The target is a DUF1934 domain-containing protein from Fructilactobacillus.

Target sequence: MENEKKYQIIHVTVETKITQDGETETHDFSEEGQLVEINDLMYVRYLEHLDQQETPVTFKITDDKHVRLTRKAANDLMLDFVEGEKTKNHYQTPYGRMEIGALAQKVDVEVEHGAPKGHIFVDYALYSNNEKVGDYQIKLHFSL

Starting minibinder sequence: MSILKEFMSEGEKKEYAYLLKRAAQLAKEIAELKSKGEDTEERKKKEKEKAEALKKIARMEQQVMIRAKKEQEKQ

The two are predicted to dock like this:
């Protein structure tokens, strides 16, 4: 198979919010990243830098209502966001693998490939079995 | 979780590891109770405990990331 990967260097800004028991914490940052096309699927990728450590983060865009987040560190997290659906996902830790539910109440994706610019907005709740763990918001913007 | 450990105190590292271990153990116990078809009060209590452990894990991770970013900005 030949290399069909095309990518564009982008500037990514991310704001995440976590709300648990009525308390909200916000974390925001900017990174250089890549907008990647593989077999007609779009990916936004960046390395989250904290001190001198790097954590690969990938958003796989299936369509404007379906995005997969992958964050690979000591704990591997993959969350499949499908607007209006509670998906079954897995959280891999050194001590075991646990099922986690993700209910995405809103998924809003726009990609203007030629610019490039766009955004990925996700509002979701995480569940351990039938118990809510928290409410989360991701707001990602990218551009040249 | 090697990145976050660099910004955790020794007490935080121990609590984080404990919470992860406890959540994983509860997941196994919950699955076992479900396979027996047994109820419900014991299983639901364990499910709530697992959720609380995961909440604490998430909160610790967020707080440590915020702390680490602040330390970088001082440099």
């Amino acid at each position: 198979m030949e290399n069909e990967k095309k990518y564009q260097i982008i500037h990514v800004t991310v704001e995440t919010k976590i709300t648990q028991d009525g308390e909200t914490e916000t974390h925001d940052f900017s990174e250089e990243g890549q907008l990647v096309e593989i077999n007609d699927l779009m990916y936004v990728r960046y390395l989250e830098h904290l001190d001198q450590q790097e954590t690969p983060v990938t958003f796989k865009i299936t369509d404007d209502k379906h995005v997969r987040l992958t964050r690979k560190a000591a704990n591997d997290l993959m969350l499949d966001f499908v607007e209006g659906e509670k998906t079954k996902n897995h959280y891999q830790t050194p001590y075991g693998r646990m099922e986690i539910g993700a209910l995405a109440q809103k998924v809003d994706v726009e990609v203007e490939h030629g610019a490039p610019k766009g955004h990925i907005f996700v509002d979701y709740a995480l569940y351990s079995n039938n118990e809510k763990v928290g409410d989360y918001q991701i707001k990602l913007h990218f551009s040249l | 979780m090697s990145i976050l450990k660099e910004f955790m105190s020794e007490g935080e590292k121990k609590e984080y590891a404990y919470l992860l271990k406890r959540a994983a153990q509860l997941a196994k116990e919950i699955a076992e109770l479900k396979s027996k078809g047994e109820d419900t009060e014991e299983r639901k209590k364990k499910e709530k405990e697992k959720a609380e452990a995961l909440k604490k894990i998430a909160r610790m991770e967020q707080q440590v990331m915020i702390r680490a970013k602040k330390e970088q900005e001082k440099q």

All the structures and binding effects described here are predicted by computation, and none has been measured.

Q: With the starting design as our template, do the mutations L54F and Q72K make the binder bind better?

A: No, predicted binding stays about the same. On the binder's third helix, F54 keeps leucine's contacts with target M98 and V133 and adds Y91 and S128. But K72 gives up packing against target L50, and binder M65 loses target H27, so gains and losses may cancel.

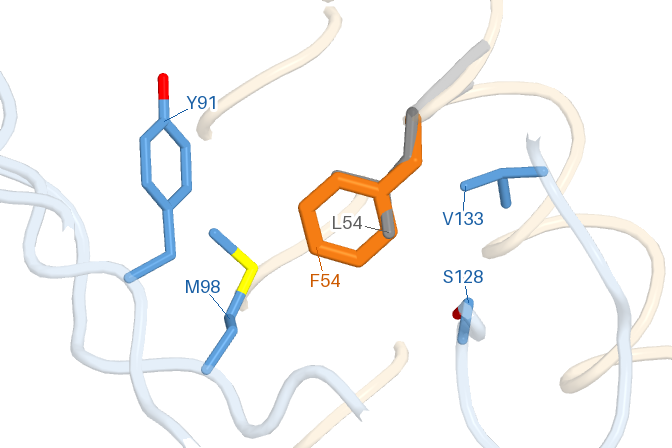
L54F among target Y91, M98, S128 and V133, with the old side chain gray, the new one orange and target residues blue. In every panel, a dashed line is a polar contact in that particular model; only those that persist from model to model count as bonds in the text.

Q: Do E6I and E49K strengthen or weaken the complex?

A: They are predicted to weaken it greatly. E6, on the binder's first helix, hydrogen-bonds to target Q53 and sits near the like-charged D51, while binder E49 has no steady contact. The variant cannot be placed reliably, and neither mutation can be blamed alone.

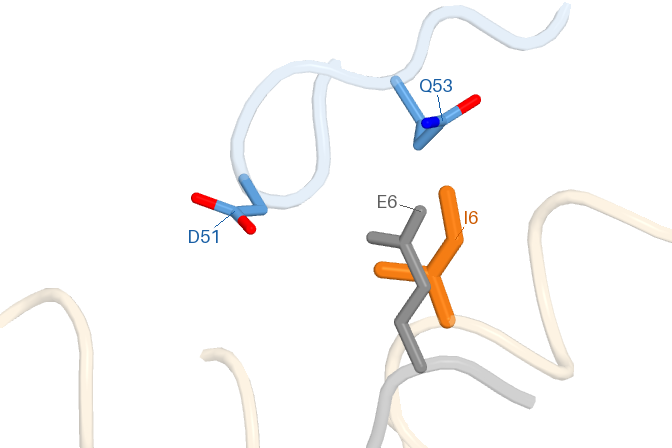
E6I near target D51 and Q53, with the variant laid onto the template's pose.

Q: Assume K48R and A51L are introduced. Is binding predicted to drop?

A: Yes, it is. Both original third-helix residues rest against target E131. L51 keeps that contact and reaches target V133, but R48 finds no lasting partner, and binder K50 loses its hydrogen bond to target N129.

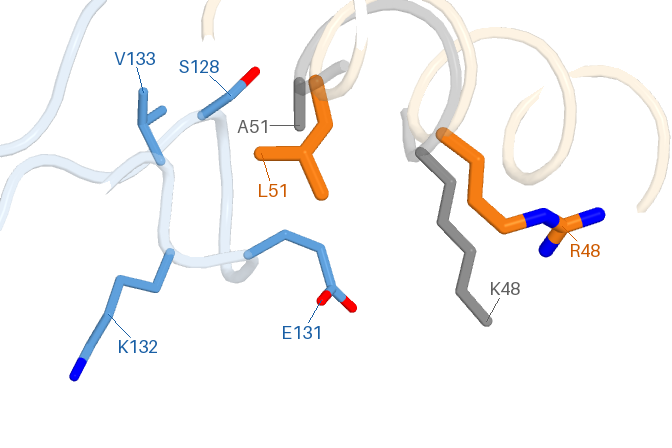
A51L and K48R beside target S128, E131, K132 and V133.

Q: Do A51V and A68R improve binding?

A: No, predicted binding is worse. V51 still meets target E131, and R68 keeps target L50 while adding a hydrogen bond to the H49 backbone. However, binder K48, K50 and K55 lose contacts with target E131, N129 and Q20, respectively. Extra bulk at position 51 may unsettle its neighbours.

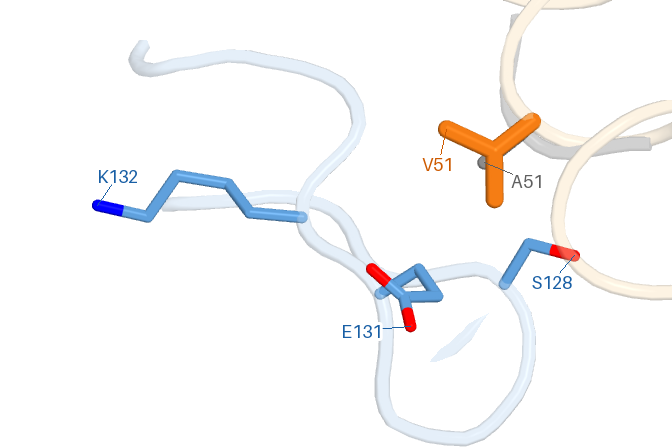
A51V beside target S128, E131 and K132.

Q: Is the complex stronger or weaker with E6A and E47P?

A: Far weaker, by prediction. In the template, binder E6 bonds to target Q53 and binder E47 lies against target N129, whereas the variant has no dependable placement. Alanine's side chain cannot hydrogen-bond, and proline may distort the third helix.

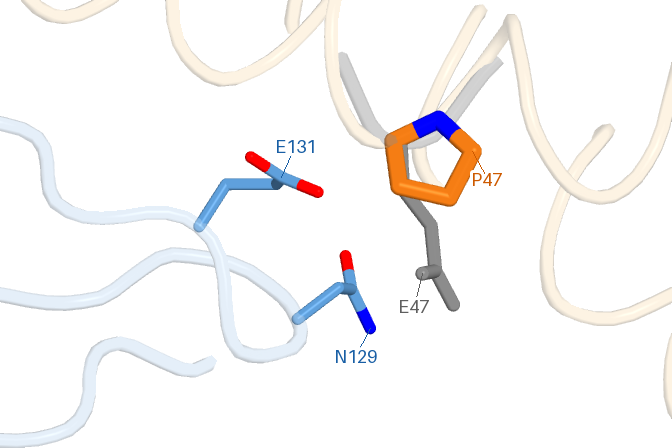
E47P near target N129 and E131.

Q: Suppose we make K21I and I66T. Is binding expected to fall?

A: Yes, sharply. Binder K21, on the second helix, leans on target Y95, while binder I66 only grazes target E25, T26 and H27. The variant's position is uncertain. Both new residues branch close to the backbone, but these contacts do not explain so large a loss.

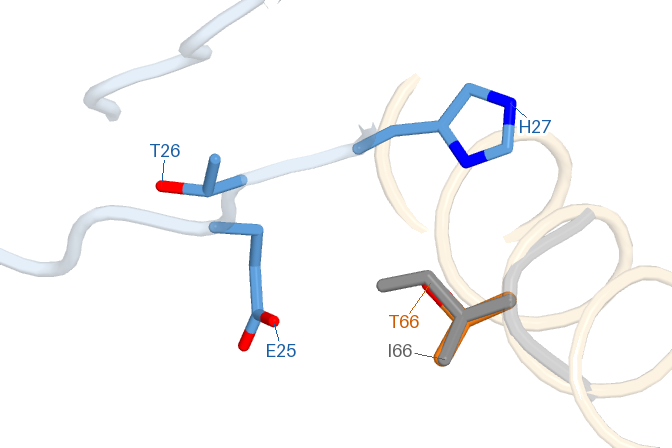
I66T near target E25, T26 and H27, with the variant laid onto the template's pose.

Q: Do A23L and R59Y give a better hold on the target?

A: No, the modelled hold is worse. On the second helix, L23 adds target Y91 to alanine's contact with M98, while binder L54 shifts from M98 to Y91. Y59 merely brushes target Q20, where arginine makes a hydrogen bond. That loss may outweigh the added packing.

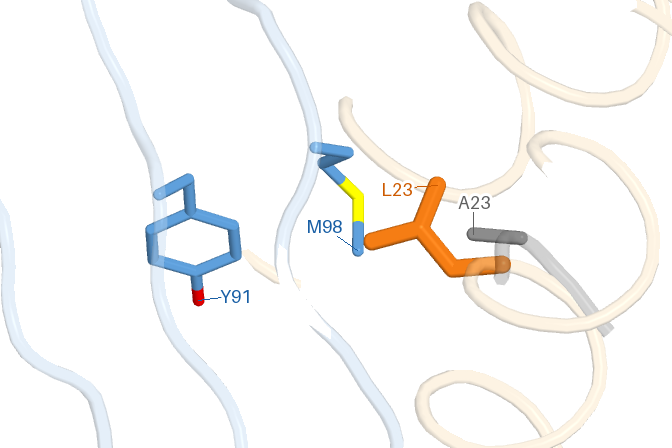
A23L beside target Y91 and M98.

Q: Do L4I and A51E strengthen or weaken the complex?

A: They weaken the predicted complex severely. Binder L4 hardly meets target L50, binder A51 sits against target E131, and the variant settles into no clear pose. Repulsion between the new glutamate and E131 is a plausible cause, though A51E is not tested alone.

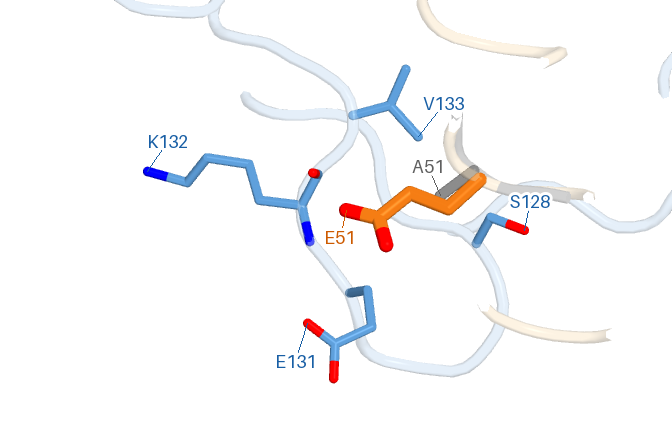
A51E near target S128, E131, K132 and V133.

Q: Assume K55D is introduced. Is binding predicted to drop?

A: Yes, by a large margin. Binder K55 packs against target Q20 and V133, makes a backbone hydrogen bond with Q20 and forms a salt bridge with D21. With aspartate, no trustworthy pose emerges. The short acid probably sacrifices packing and turns attraction to D21 into repulsion.

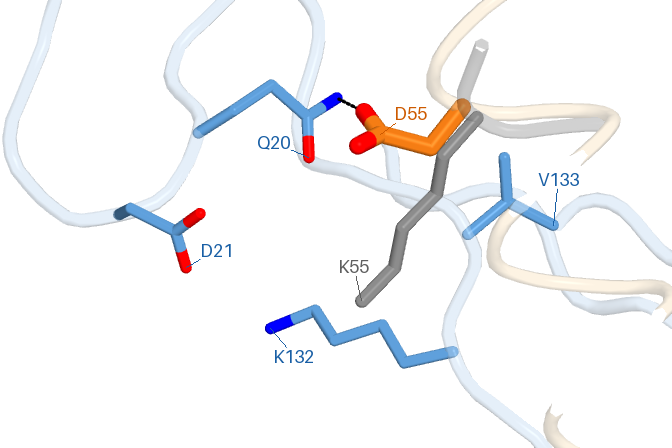
K55D near target Q20, D21, K132 and V133.

Q: Do K21Y and I30S make the binder bind better?

A: No, computed binding is roughly unchanged. Y21 lies against target Y95 as lysine does, and S30 gives up only a faint touch on target N129. Other contacts are traded: binder E47 gains a hydrogen bond to target S128, for example, while binder K50 loses one to N129.

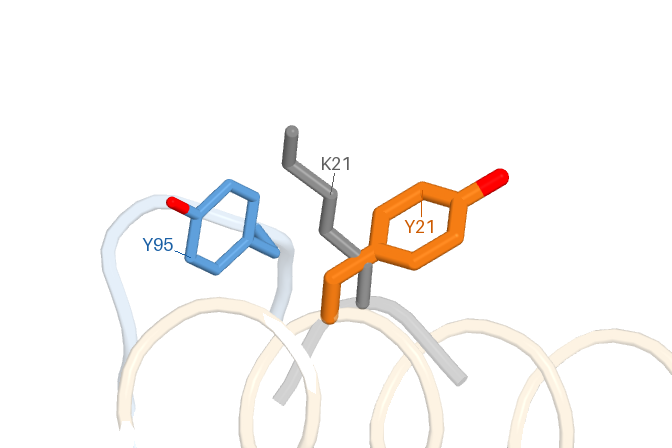
K21Y beside target Y95.

Q: Does E71A strengthen or weaken the complex?

A: It is predicted to do neither. Late in the binder's third helix, neither glutamate nor alanine makes steady contact with the target, which probably explains the indifference.

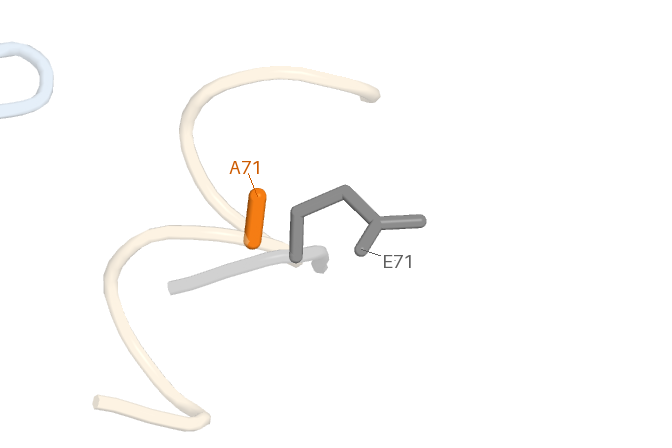
E71A, with no target residue close enough to draw.

Q: Suppose we introduce I30V and K48A. Is binding expected to fall?

A: Yes, it is. V30 skims target N129 much as isoleucine does, but A48 retains little of lysine's packing against target E131. Binder K50 and R59 also lose hydrogen bonds to target S128 and Q20, respectively. K48 may help seat the third helix, although its effect is not isolated.

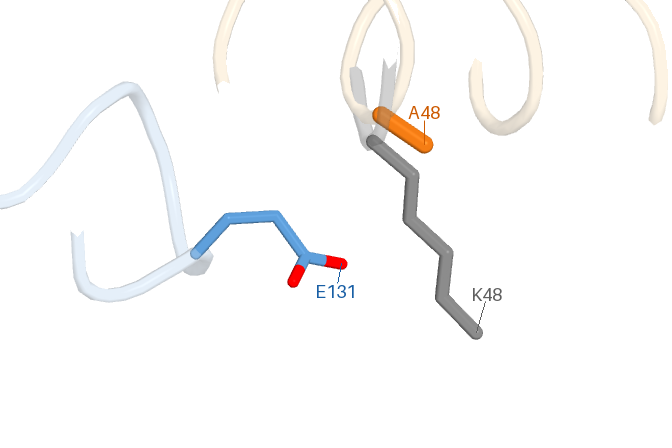
K48A beside target E131.

Q: Does E6H improve binding?

A: No, predicted binding is worse. Glutamate sits by target D51 and Q53, whereas histidine hydrogen-bonds to target E131 and packs against V133. The binder has taken a different pose, so these contacts reflect more than a local exchange.

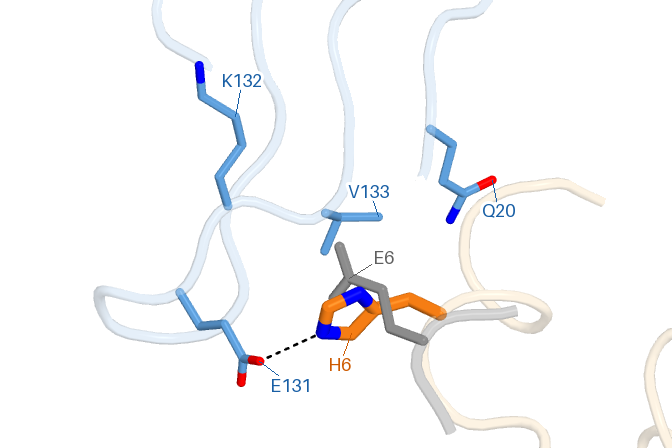
E6H near target Q20, E131, K132 and V133, with the old binder laid onto the new pose.

Q: Does Q62M strengthen or weaken the complex?

A: It strengthens the predicted complex. On the third helix, binder Q62 contacts target I18 and E25. Methionine keeps both and adds T16 and H27, and binder K69 also gains H27. A flexible, nonpolar side chain seems to suit the face of these target strands. This variant replaces the starting design as the template.

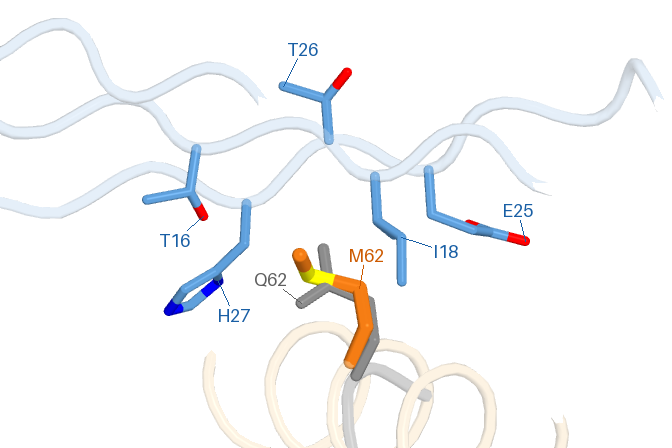
Q62M against target T16, I18, E25, T26 and H27.

Q: Assume K50R is added to this template. Is binding predicted to drop?

A: Yes, steeply. Lysine hydrogen-bonds to target S128 and N129. Arginine keeps S128 but exchanges N129 for the backbone of target E99, and binder M62 loses target E25. Since the charge is unchanged, side-chain geometry probably matters, though the contacts hardly explain the size of the drop.

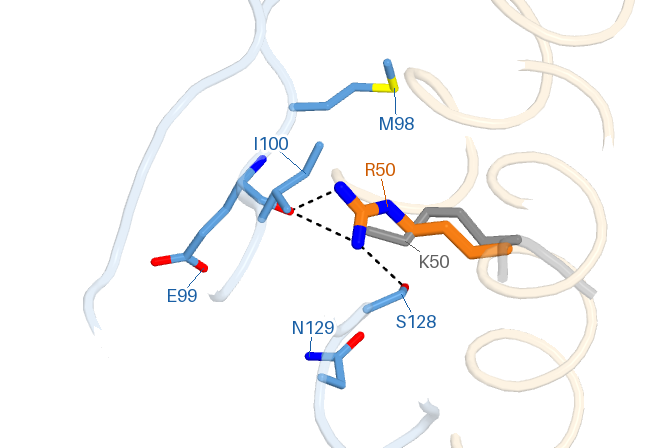
K50R among target M98, E99, I100, S128 and N129.

Q: Do I30R and M62V make the binder bind better?

A: No, modelled binding is far worse. R30, like isoleucine, scarcely reaches target N129. V62 holds target I18 and E25 but loses T16 and H27, the very contacts methionine added. Valine is probably too short to span this patch, although R30 may share the blame.

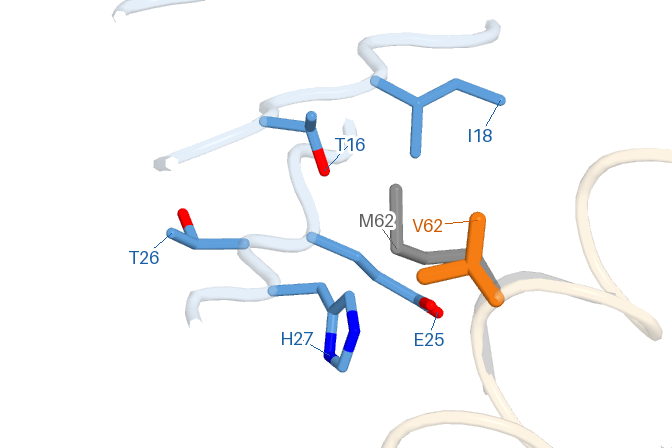
M62V near target T16, I18, E25, T26 and H27.

Q: Is the complex stronger or weaker with K55L and I57T?

A: Much weaker, by prediction. L55 still packs against target Q20 and V133, but the D21 salt bridge and the Q20 hydrogen bond are gone. T57 loses a light touch on target Y91, and binder E61 loses its bond to that tyrosine. Together with K55D, this suggests that position 55 needs its positive charge.

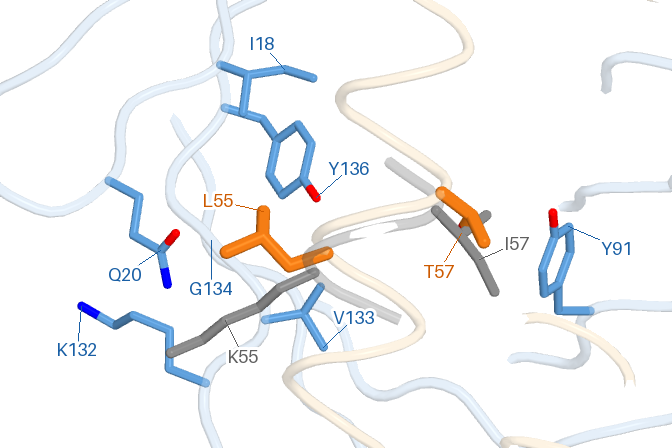
K55L and I57T near target residues including Q20, Y91 and V133.

Q: Suppose we make L4V and E6K. Is binding expected to fall?

A: No, it is expected to rise. V4 gives up only a marginal contact with target L50. K6 replaces an acid near target D51 with a base that packs against it and forms a salt bridge, and binder E61 gains a hydrogen bond to target N75. Charge reversal is the likely cause, since isoleucine, alanine and mostly neutral histidine offer no such pairing, but E6K is not tested alone. Both mutations join Q62M in the template.

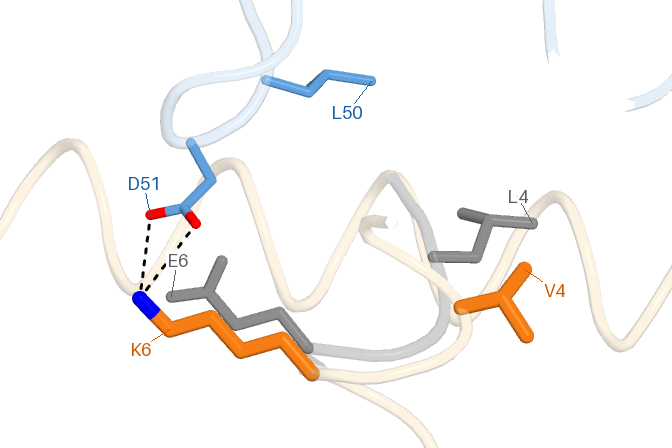
E6K and L4V near target L50 and D51.

Q: Do A58F and M62F make the binder bind better?

A: Yes, predicted binding goes up. Binder A58 only skirts target I18, Q20 and Y136, whereas F58 reaches a hydrophobic cluster of target Y91, I100, L126 and V133. One helical turn away, M62 contacts target I18 and H27 in this template, and F62 extends that to T16, K17, E25 and T26. Both rings plausibly bury more surface, though their contributions cannot be separated. Both are kept.

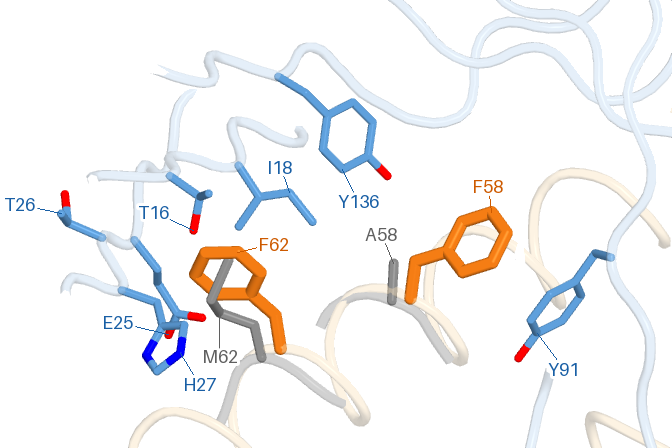
M62F and A58F among target T16, I18, E25, T26, H27, Y91 and Y136.

The best design overall carries L4V, E6K, A58F and Q62F relative to the start. It is predicted to bind far better, and its interface is modelled with confidence.

Final sequence: MSIVKKFMSEGEKKEYAYLLKRAAQLAKEIAELKSKGEDTEERKKKEKEKAEALKKIFRMEFQVMIRAKKEQEKQ

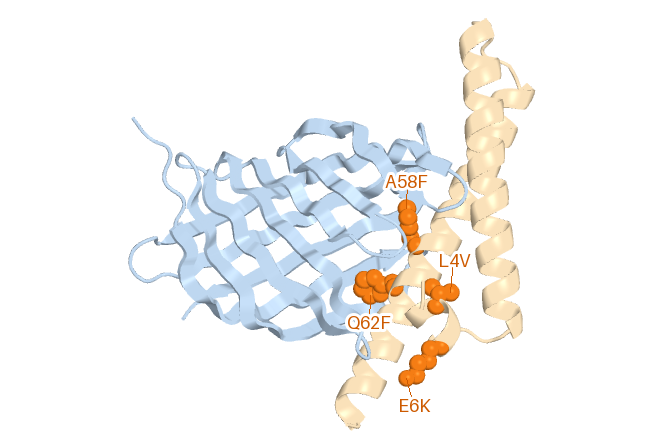
The final complex, with the target pale blue, the binder pale orange and side chains that differ from the start as orange spheres.

The predictions favor a binder whose third helix presents large nonpolar side chains at positions 58 and 62. Phenylalanine at 58 meets the target's Y91, I100, L126 and V133, while methionine or phenylalanine at 62 covers the strands around target I18 and H27. On the second helix, binder L20, K21, A23 and A24 add packing across target T93, Y95 and M98, and tyrosine appears tolerated at 21.

Around that core, the predictions favor well-placed lysines: binder K6 opposite target D51, binder K55 opposite target D21, and binder K50 bonding to target S128 and N129. They also support keeping binder K48 and the small A51 against target E131, and binder R59 bonded to target Q20, although that evidence comes from paired mutations.

The clearest things to avoid are aspartate at binder position 55, arginine at 50 and histidine at 6, each of which lowers predicted binding alone. With less certainty, the predictions also disfavor bulk or negative charge at 51, a short branched residue at 62, an uncharged residue at 55 and proline within the third helix.